# Editing a minibinder against a resolvase HTH domain-containing protein

The target is a resolvase HTH domain-containing protein: MISIEQEQEVIRLYRGRKNSIKQIMAKTGVRSEQTIYRILSANNVPLLKKRKPTKRISVGLDEEAERIIRKARPRNVSEFVSEMIKRGYEKL

The starting minibinder, our first template, is: GFRFRFKNENGELAEFDPDGEELAAENEEERAEAAAAATASFYLRLALGLPLTAEPESVVEVEVDEELFELLRETVRIMRRYLRS

All structures and binding effects here come from computation, not measurement.

## Strand 3 and the helices beside it

With E63K and L72V, the first candidate is predicted to bind the target far less readily. Binder Glu63, on strand 3, makes a backbone hydrogen bond with target Ser78, while Leu72, on helix 2, grazes target Ile57 and Ile85. The candidate cannot be placed reliably, so either the charge reversal or the smaller side chain could be responsible.

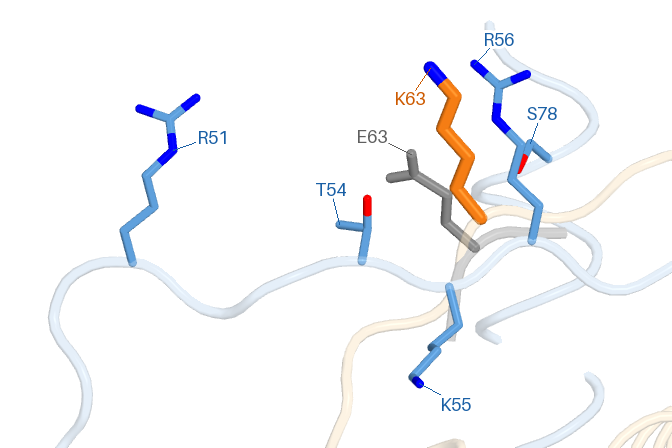
E63K near target Lys55, Arg56 and Ser78, with the old side chain gray, the new one orange and target residues blue. The close-ups each come from a single predicted structure, whose polar contacts are dashed; the text goes by what most predictions agree on, which may be fewer bonds.

In this binder, Y43F and S58T leave predicted binding about the same. On helix 1, Phe43 lies against target Ile85, Gly88, Tyr89 and Leu92 just as tyrosine does, suggesting the ring matters more than the hydroxyl. Binder Thr58 keeps the backbone bond to target Leu61 but loses the hydrogen bond to target Glu66. The template stays.

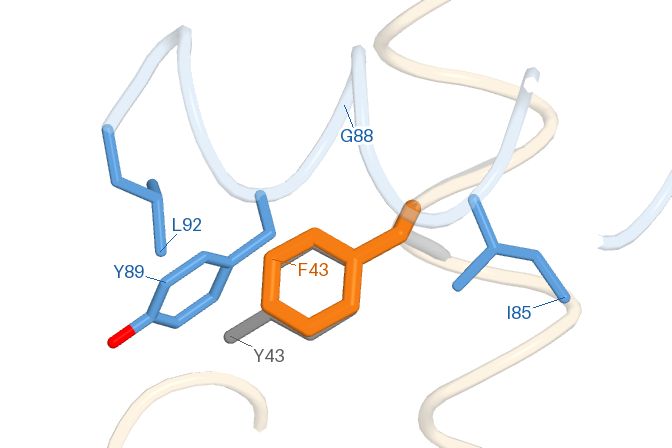
Y43F with target Ile85, Gly88, Tyr89 and Leu92.

## The face of helix 1

Once A40K and E63F are made, the binder is expected to grip far more loosely than the template. No dependable complex emerges. Binder Ala40 rests against target Ile85, a greasy spot likely to disfavor lysine, though replacing the acid at 63 with a ring may also contribute.

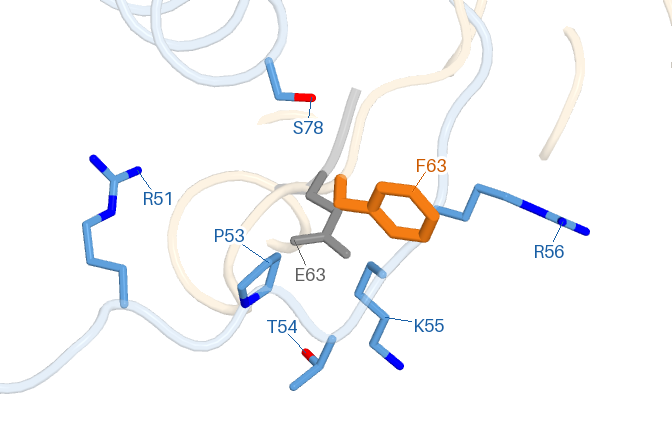
E63F with target Lys55, Arg56 and Ser78.

The modeling suggests that L44Y with V64A greatly loosens binding, and the candidate's position is uncertain. In the template, Leu44 meets target Val81 and Met84, while Val64 pairs with the backbone of target Lys55 and touches Ile57. Tyrosine may crowd the first site, and alanine may underfill the second.

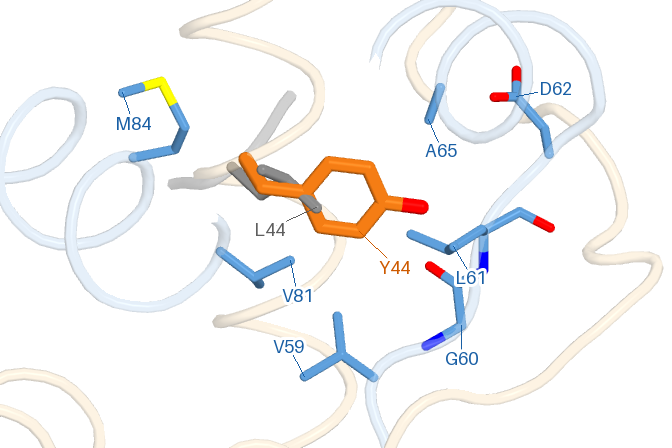
L44Y laid onto the template's pose, near target Leu61, Val81 and Met84.

Consider L48V, V59I and F69A, which together hurt predicted binding. Binder Leu48 reaches target Ala65, Ile68 and Met84, but valine reaches only Ile68. Ala69 keeps target Lys55 but loses Ile57, and binder Ile59 only skims the target's strand. Reduced hydrophobic contact plausibly explains the decline, and the edits are dropped.

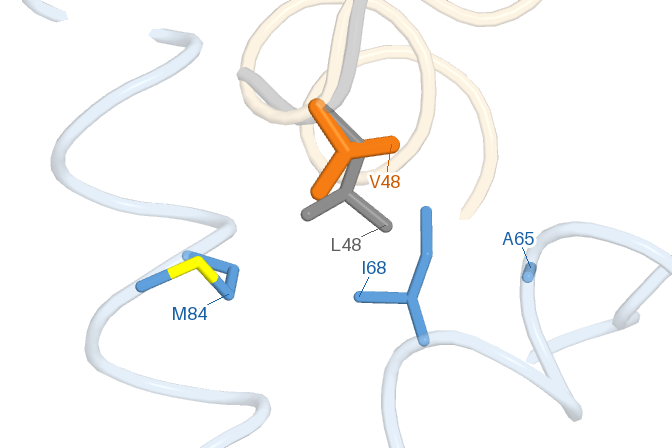
L48V with target Ala65, Ile68 and Met84.

## The paired strand and its surroundings

Carrying E57A and E66P, the binder is predicted to bind much as before. Ala57 removes an acid near target Glu63 and keeps the backbone bond to target Leu61. Pro66 still touches target Pro53 but, lacking an amide hydrogen, loses the backbone bond to it. Gain and loss may cancel, and the template is unchanged.

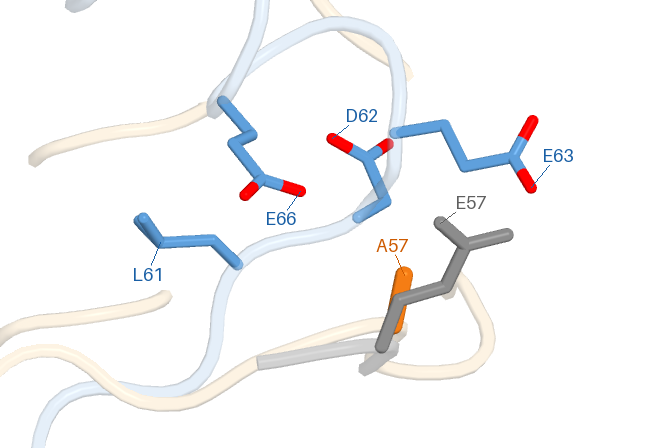
E57A with target Leu61, Asp62 and Glu63.

In this binder, A40I and F42A sharply reduce predicted binding, leaving no trustworthy placement. Isoleucine adds bulk where Ala40 meets target Ile85, and alanine removes the ring that covers target Leu92. Either could unsettle helix 1.

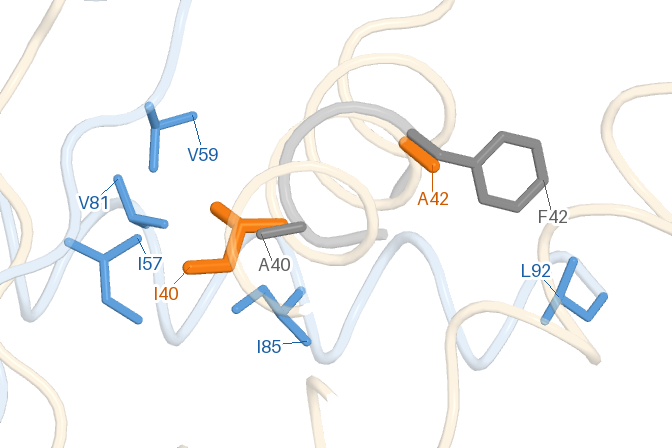
A40I and F42A with target Val81, Ile85 and Leu92.

With V60I and I78Q in place, the binder is expected to grip more tightly. Binder Ile60 keeps the backbone bond to target Val59 and the contact with Leu61, though its side chain no longer engages Val59 here. On helix 2, Ile78 only brushes target Leu92, and glutamine has no lasting partner. These contacts do not explain the gain. This candidate becomes the template.

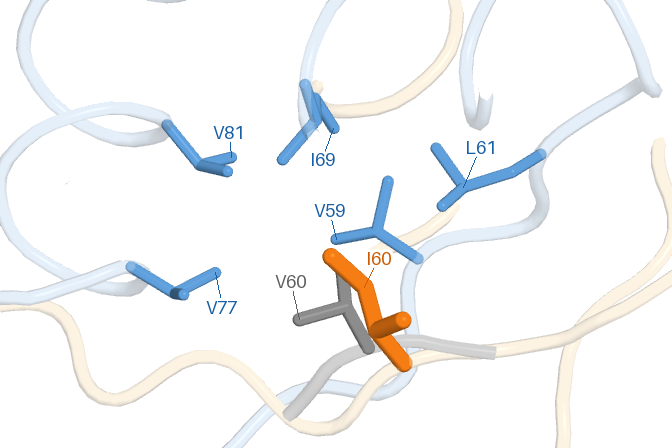
V60I with target Val59, Leu61 and Val81.

The modeled complex suggests that S58E with I60V makes little difference to binding. Binder Glu58 trades a hydrogen bond to target Glu66 for a like-charge pairing, while Val60 touches both target Val59 and Leu61. Position 60 seems to accept either branched residue, although the two edits could offset each other. The template keeps Ser58 and Ile60.

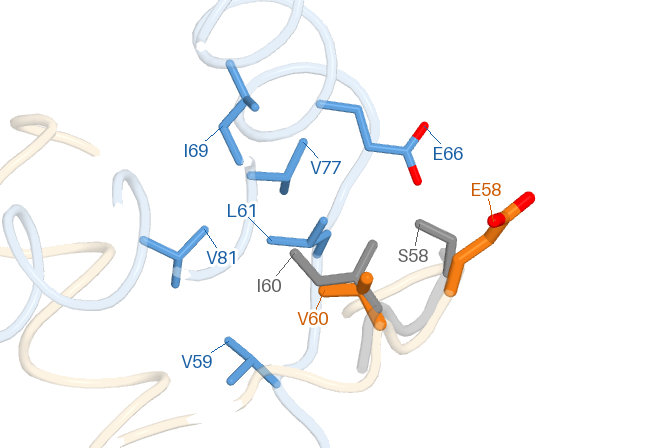
I60V and S58E with target Val59, Leu61 and Glu66.

Let's talk about E63D, D65Y and E66M, which help predicted binding. The shorter Asp63 keeps the bond to target Ser78 and adds a salt bridge with Arg56. Where Asp65 skims the surface, tyrosine lies against target Lys52 and Thr54. Met66 keeps the backbone bond to target Pro53 and extends over Thr54 and Lys55. Binder Glu33 also gains a salt bridge with target Lys55.

This basic stretch appears to welcome both a well-placed acid and larger side chains that cover the carbon stems of its lysines. The three edits share the credit and enter the template.

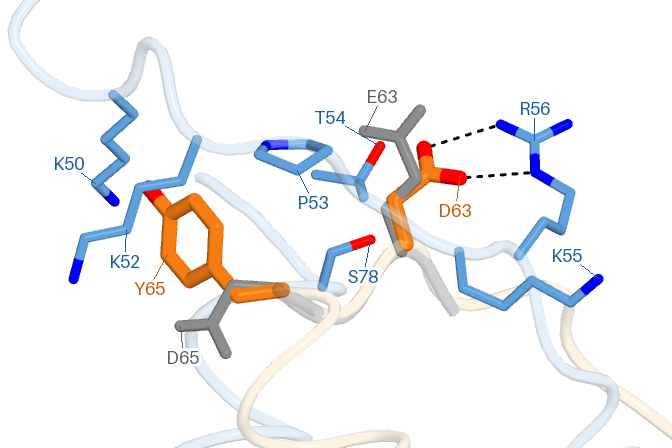
E63D and D65Y with target Lys52, Thr54, Arg56 and Ser78.

## Along helix 1

Given F42P and A47L, the binder is predicted to bind far less readily and finds no convincing position. Proline removes the ring beside target Leu92 and tends to break helices. Leucine may be too large where Ala47 sits against target Met84 and Arg87.

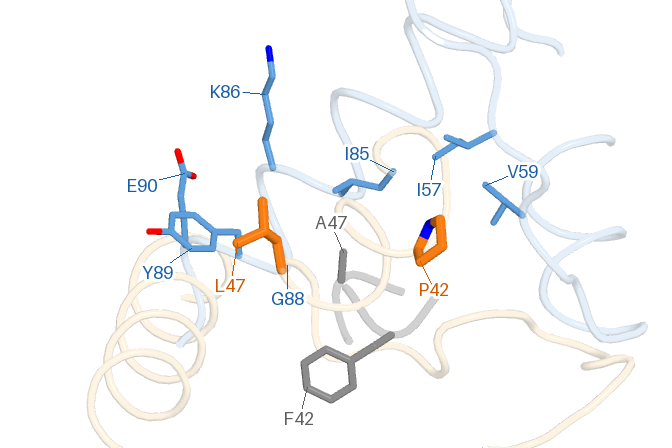
A47L and F42P laid onto the template's pose, with target Ile85, Gly88 and Tyr89.

In this binder, E33Q, A40Y and L71Q greatly reduce predicted binding, and the arrangement of the complex is unresolved. Gln33 gives up the charge that pairs with target Lys55, Tyr40 puts a large ring in alanine's place beside target Ile85, and Gln71 makes a greasy contact with target Tyr89 polar. Their effects cannot be separated.

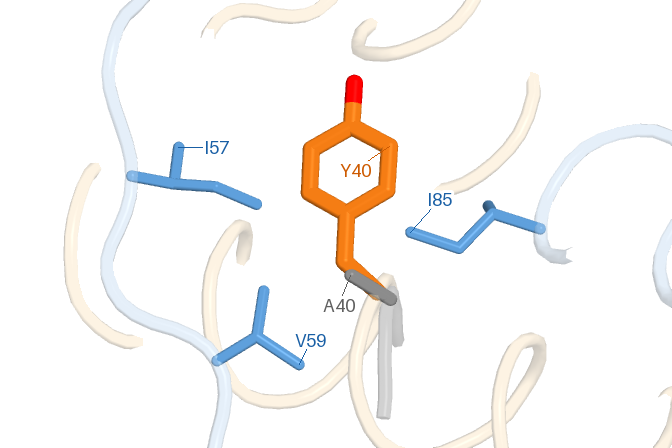
A40Y with target Ile57, Val59 and Ile85.

Once A37Q, L46E and L72M are made, the expected grip is far looser than the template's. Yet Gln37 gains a hydrogen bond to the backbone of target Ser58, and Met72 still touches target Ile85. Glu46 forms a salt bridge with target Lys91 but loses leucine's contact with Leu92. Placing a charge in this hydrophobic patch may cost more than the bridge repays, though the contacts alone do not explain so large a drop.

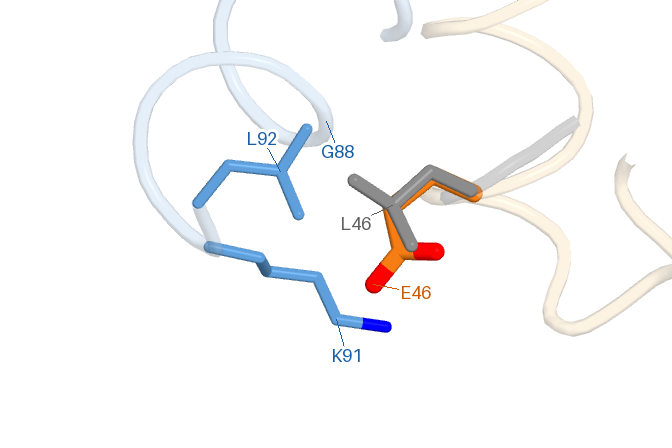
L46E with target Gly88, Lys91 and Leu92.

The modeled complex suggests that E33Q with A37Y tightens binding. Gln33 exchanges the salt bridge with target Lys55 for a hydrogen bond to the backbone of Arg56. Binder Ala37 hardly reaches target Ser58, whereas tyrosine spreads across Ser58, Val59 and Gly60, where the missing side chain likely leaves room for a ring.

Both edits join the template. Since E33Q also appears here, its earlier partners A40Y and L71Q look the likelier causes of that candidate's decline.

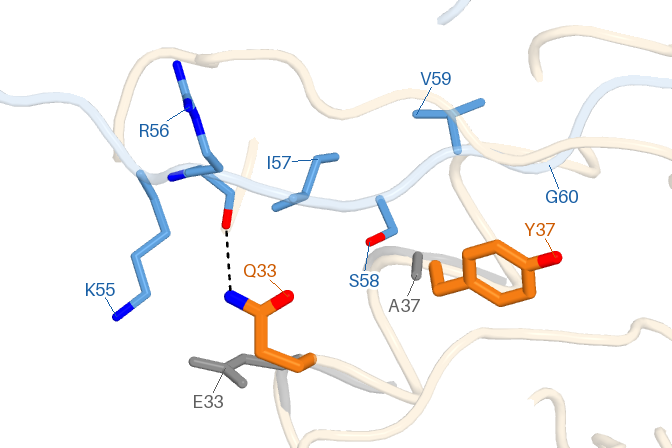
E33Q and A37Y along the target strand from Lys55 to Gly60.

## Around the start of helix 2

Consider E61T and F69L, which badly hurt predicted binding and leave no credible model of the complex. Binder Glu61 lies along target Arg56 and hydrogen-bonds to Ser58, while Phe69 covers target Lys55 and Ile57. Both replacements are smaller and may fall short of these partners.

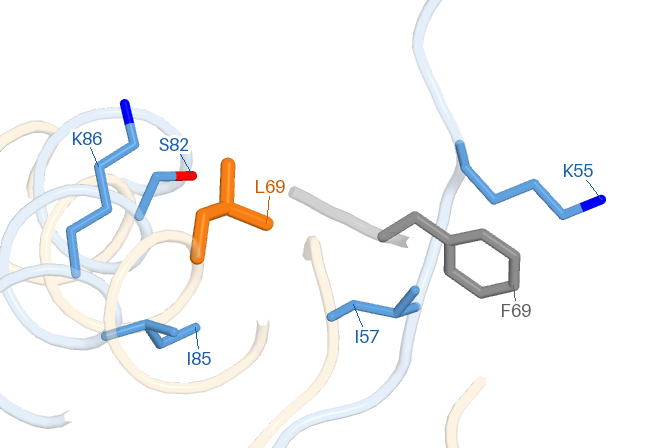
F69L laid onto the template's pose, with target Lys55, Ile57 and Ile85.

With Y65D and F69L, the binder is predicted to bind less readily. Asp65 finds a salt bridge with target Lys86 but abandons Lys52 and Thr54. Leu69, like alanine earlier, keeps target Lys55 and loses Ile57. Binder Gln33 also loses its hydrogen bond. One new charge pair apparently cannot replace two rings, and the template stands.

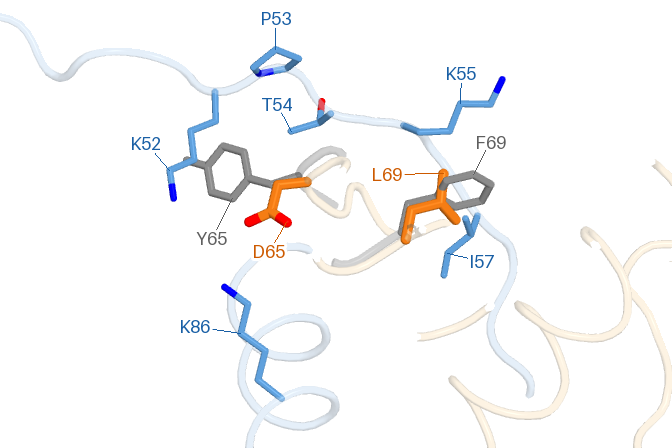
Y65D and F69L with target Lys52, Thr54, Ile57 and Lys86.

In this binder, E61T, Y65D and F69L together also reduce predicted binding. Thr61 still touches target Arg56 but loses the bond to Ser58, Asp65 only grazes the target, and Leu69 again misses target Ile57. Adding E61T thus gives a similar outcome to the previous pair. The contacts do not explain why this trio fares less badly than E61T and F69L alone.

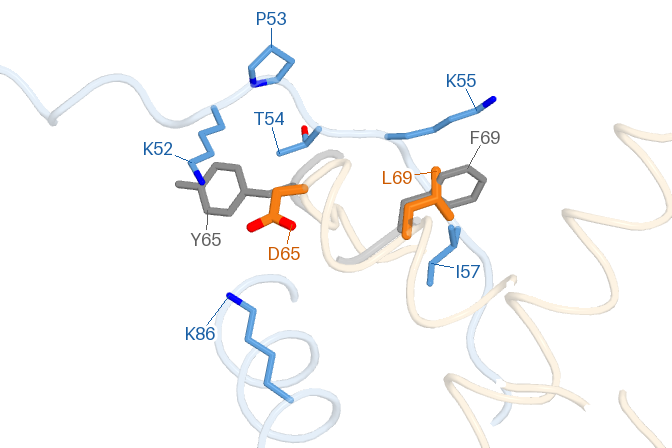
Y65D and F69L with target Pro53, Lys55, Ile57 and Lys86.

Once A40V, A54E and F69Y are made, the binder is expected to grip far more loosely. Val40 touches target Ile57 and Val59 as well as Ile85, and Tyr69 retains phenylalanine's contacts. In the binder's loop, Glu54 makes only faint contact with target Asp62, a fellow acid. Binder Phe42 and Tyr82 both lose target Leu92. Extra bulk at 40 may shift helix 1, although repulsion at 54 or the added hydroxyl could also contribute.

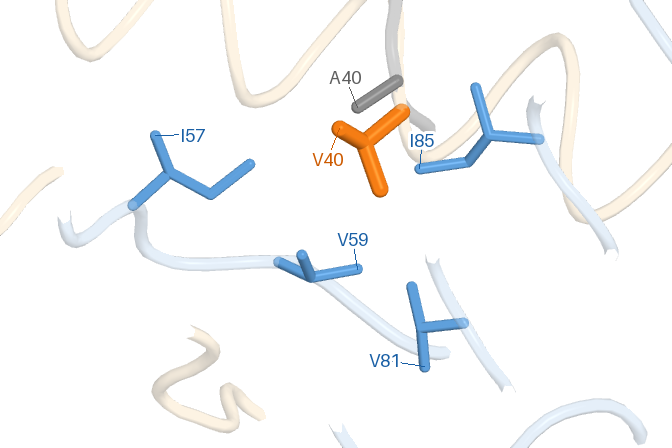
A40V with target Ile57, Val59, Val81 and Ile85.

## The complete interface

The best design carries E33Q, A37Y, V60I, E63D, D65Y, E66M and I78Q. It is predicted to bind far better than the start, with a confidently modeled interface.

Its sequence is: GFRFRFKNENGELAEFDPDGEELAAENEEERAQAAAYATASFYLRLALGLPLTAEPESVIEVDVYMELFELLRETVRQMRRYLRS

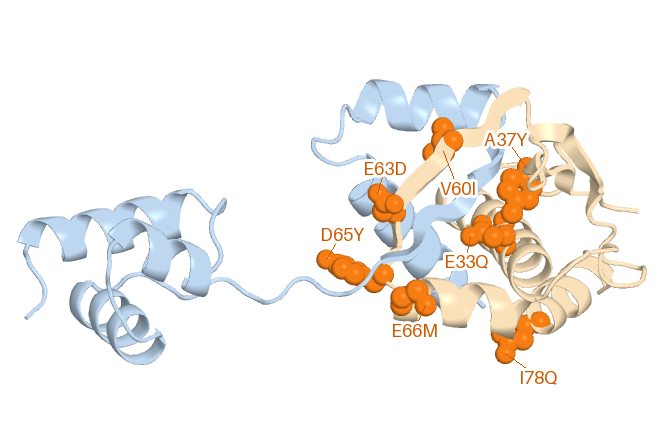
The final complex, with the target pale blue, the binder pale orange and side chains that differ from the start as orange spheres.

## What this target wants from a binder

The predictions favor a binder that pairs with the target's strand and covers the neighboring helices. Binder residues 57, 58, 60, 62, 64 and 66 supply backbone hydrogen bonds along target Pro53 to Leu61, with branched hydrophobic side chains at 60, 62 and 64. Around this strand, the favored combination is aspartate at 63 for target Arg56, tyrosine at 37 and 65, methionine at 66, glutamine at 33 and phenylalanine at 69, which reaches target Ile57 where alanine and leucine do not.

Against the target's helices, the predictions favor rings at binder positions 42 and 43, leucines at 44, 46 and 48, and alanines at 40 and 47. Binder Arg45 complements target Asp62, while positions 57 and 58 appear more forgiving of side-chain changes.

Because edits come in groups, the cautions are inferences. The predictions argue against anything larger than alanine at 40, lysine or phenylalanine at 63, losing the rings at 42, 65 or 69, and trading hydrophobic contact for a salt bridge.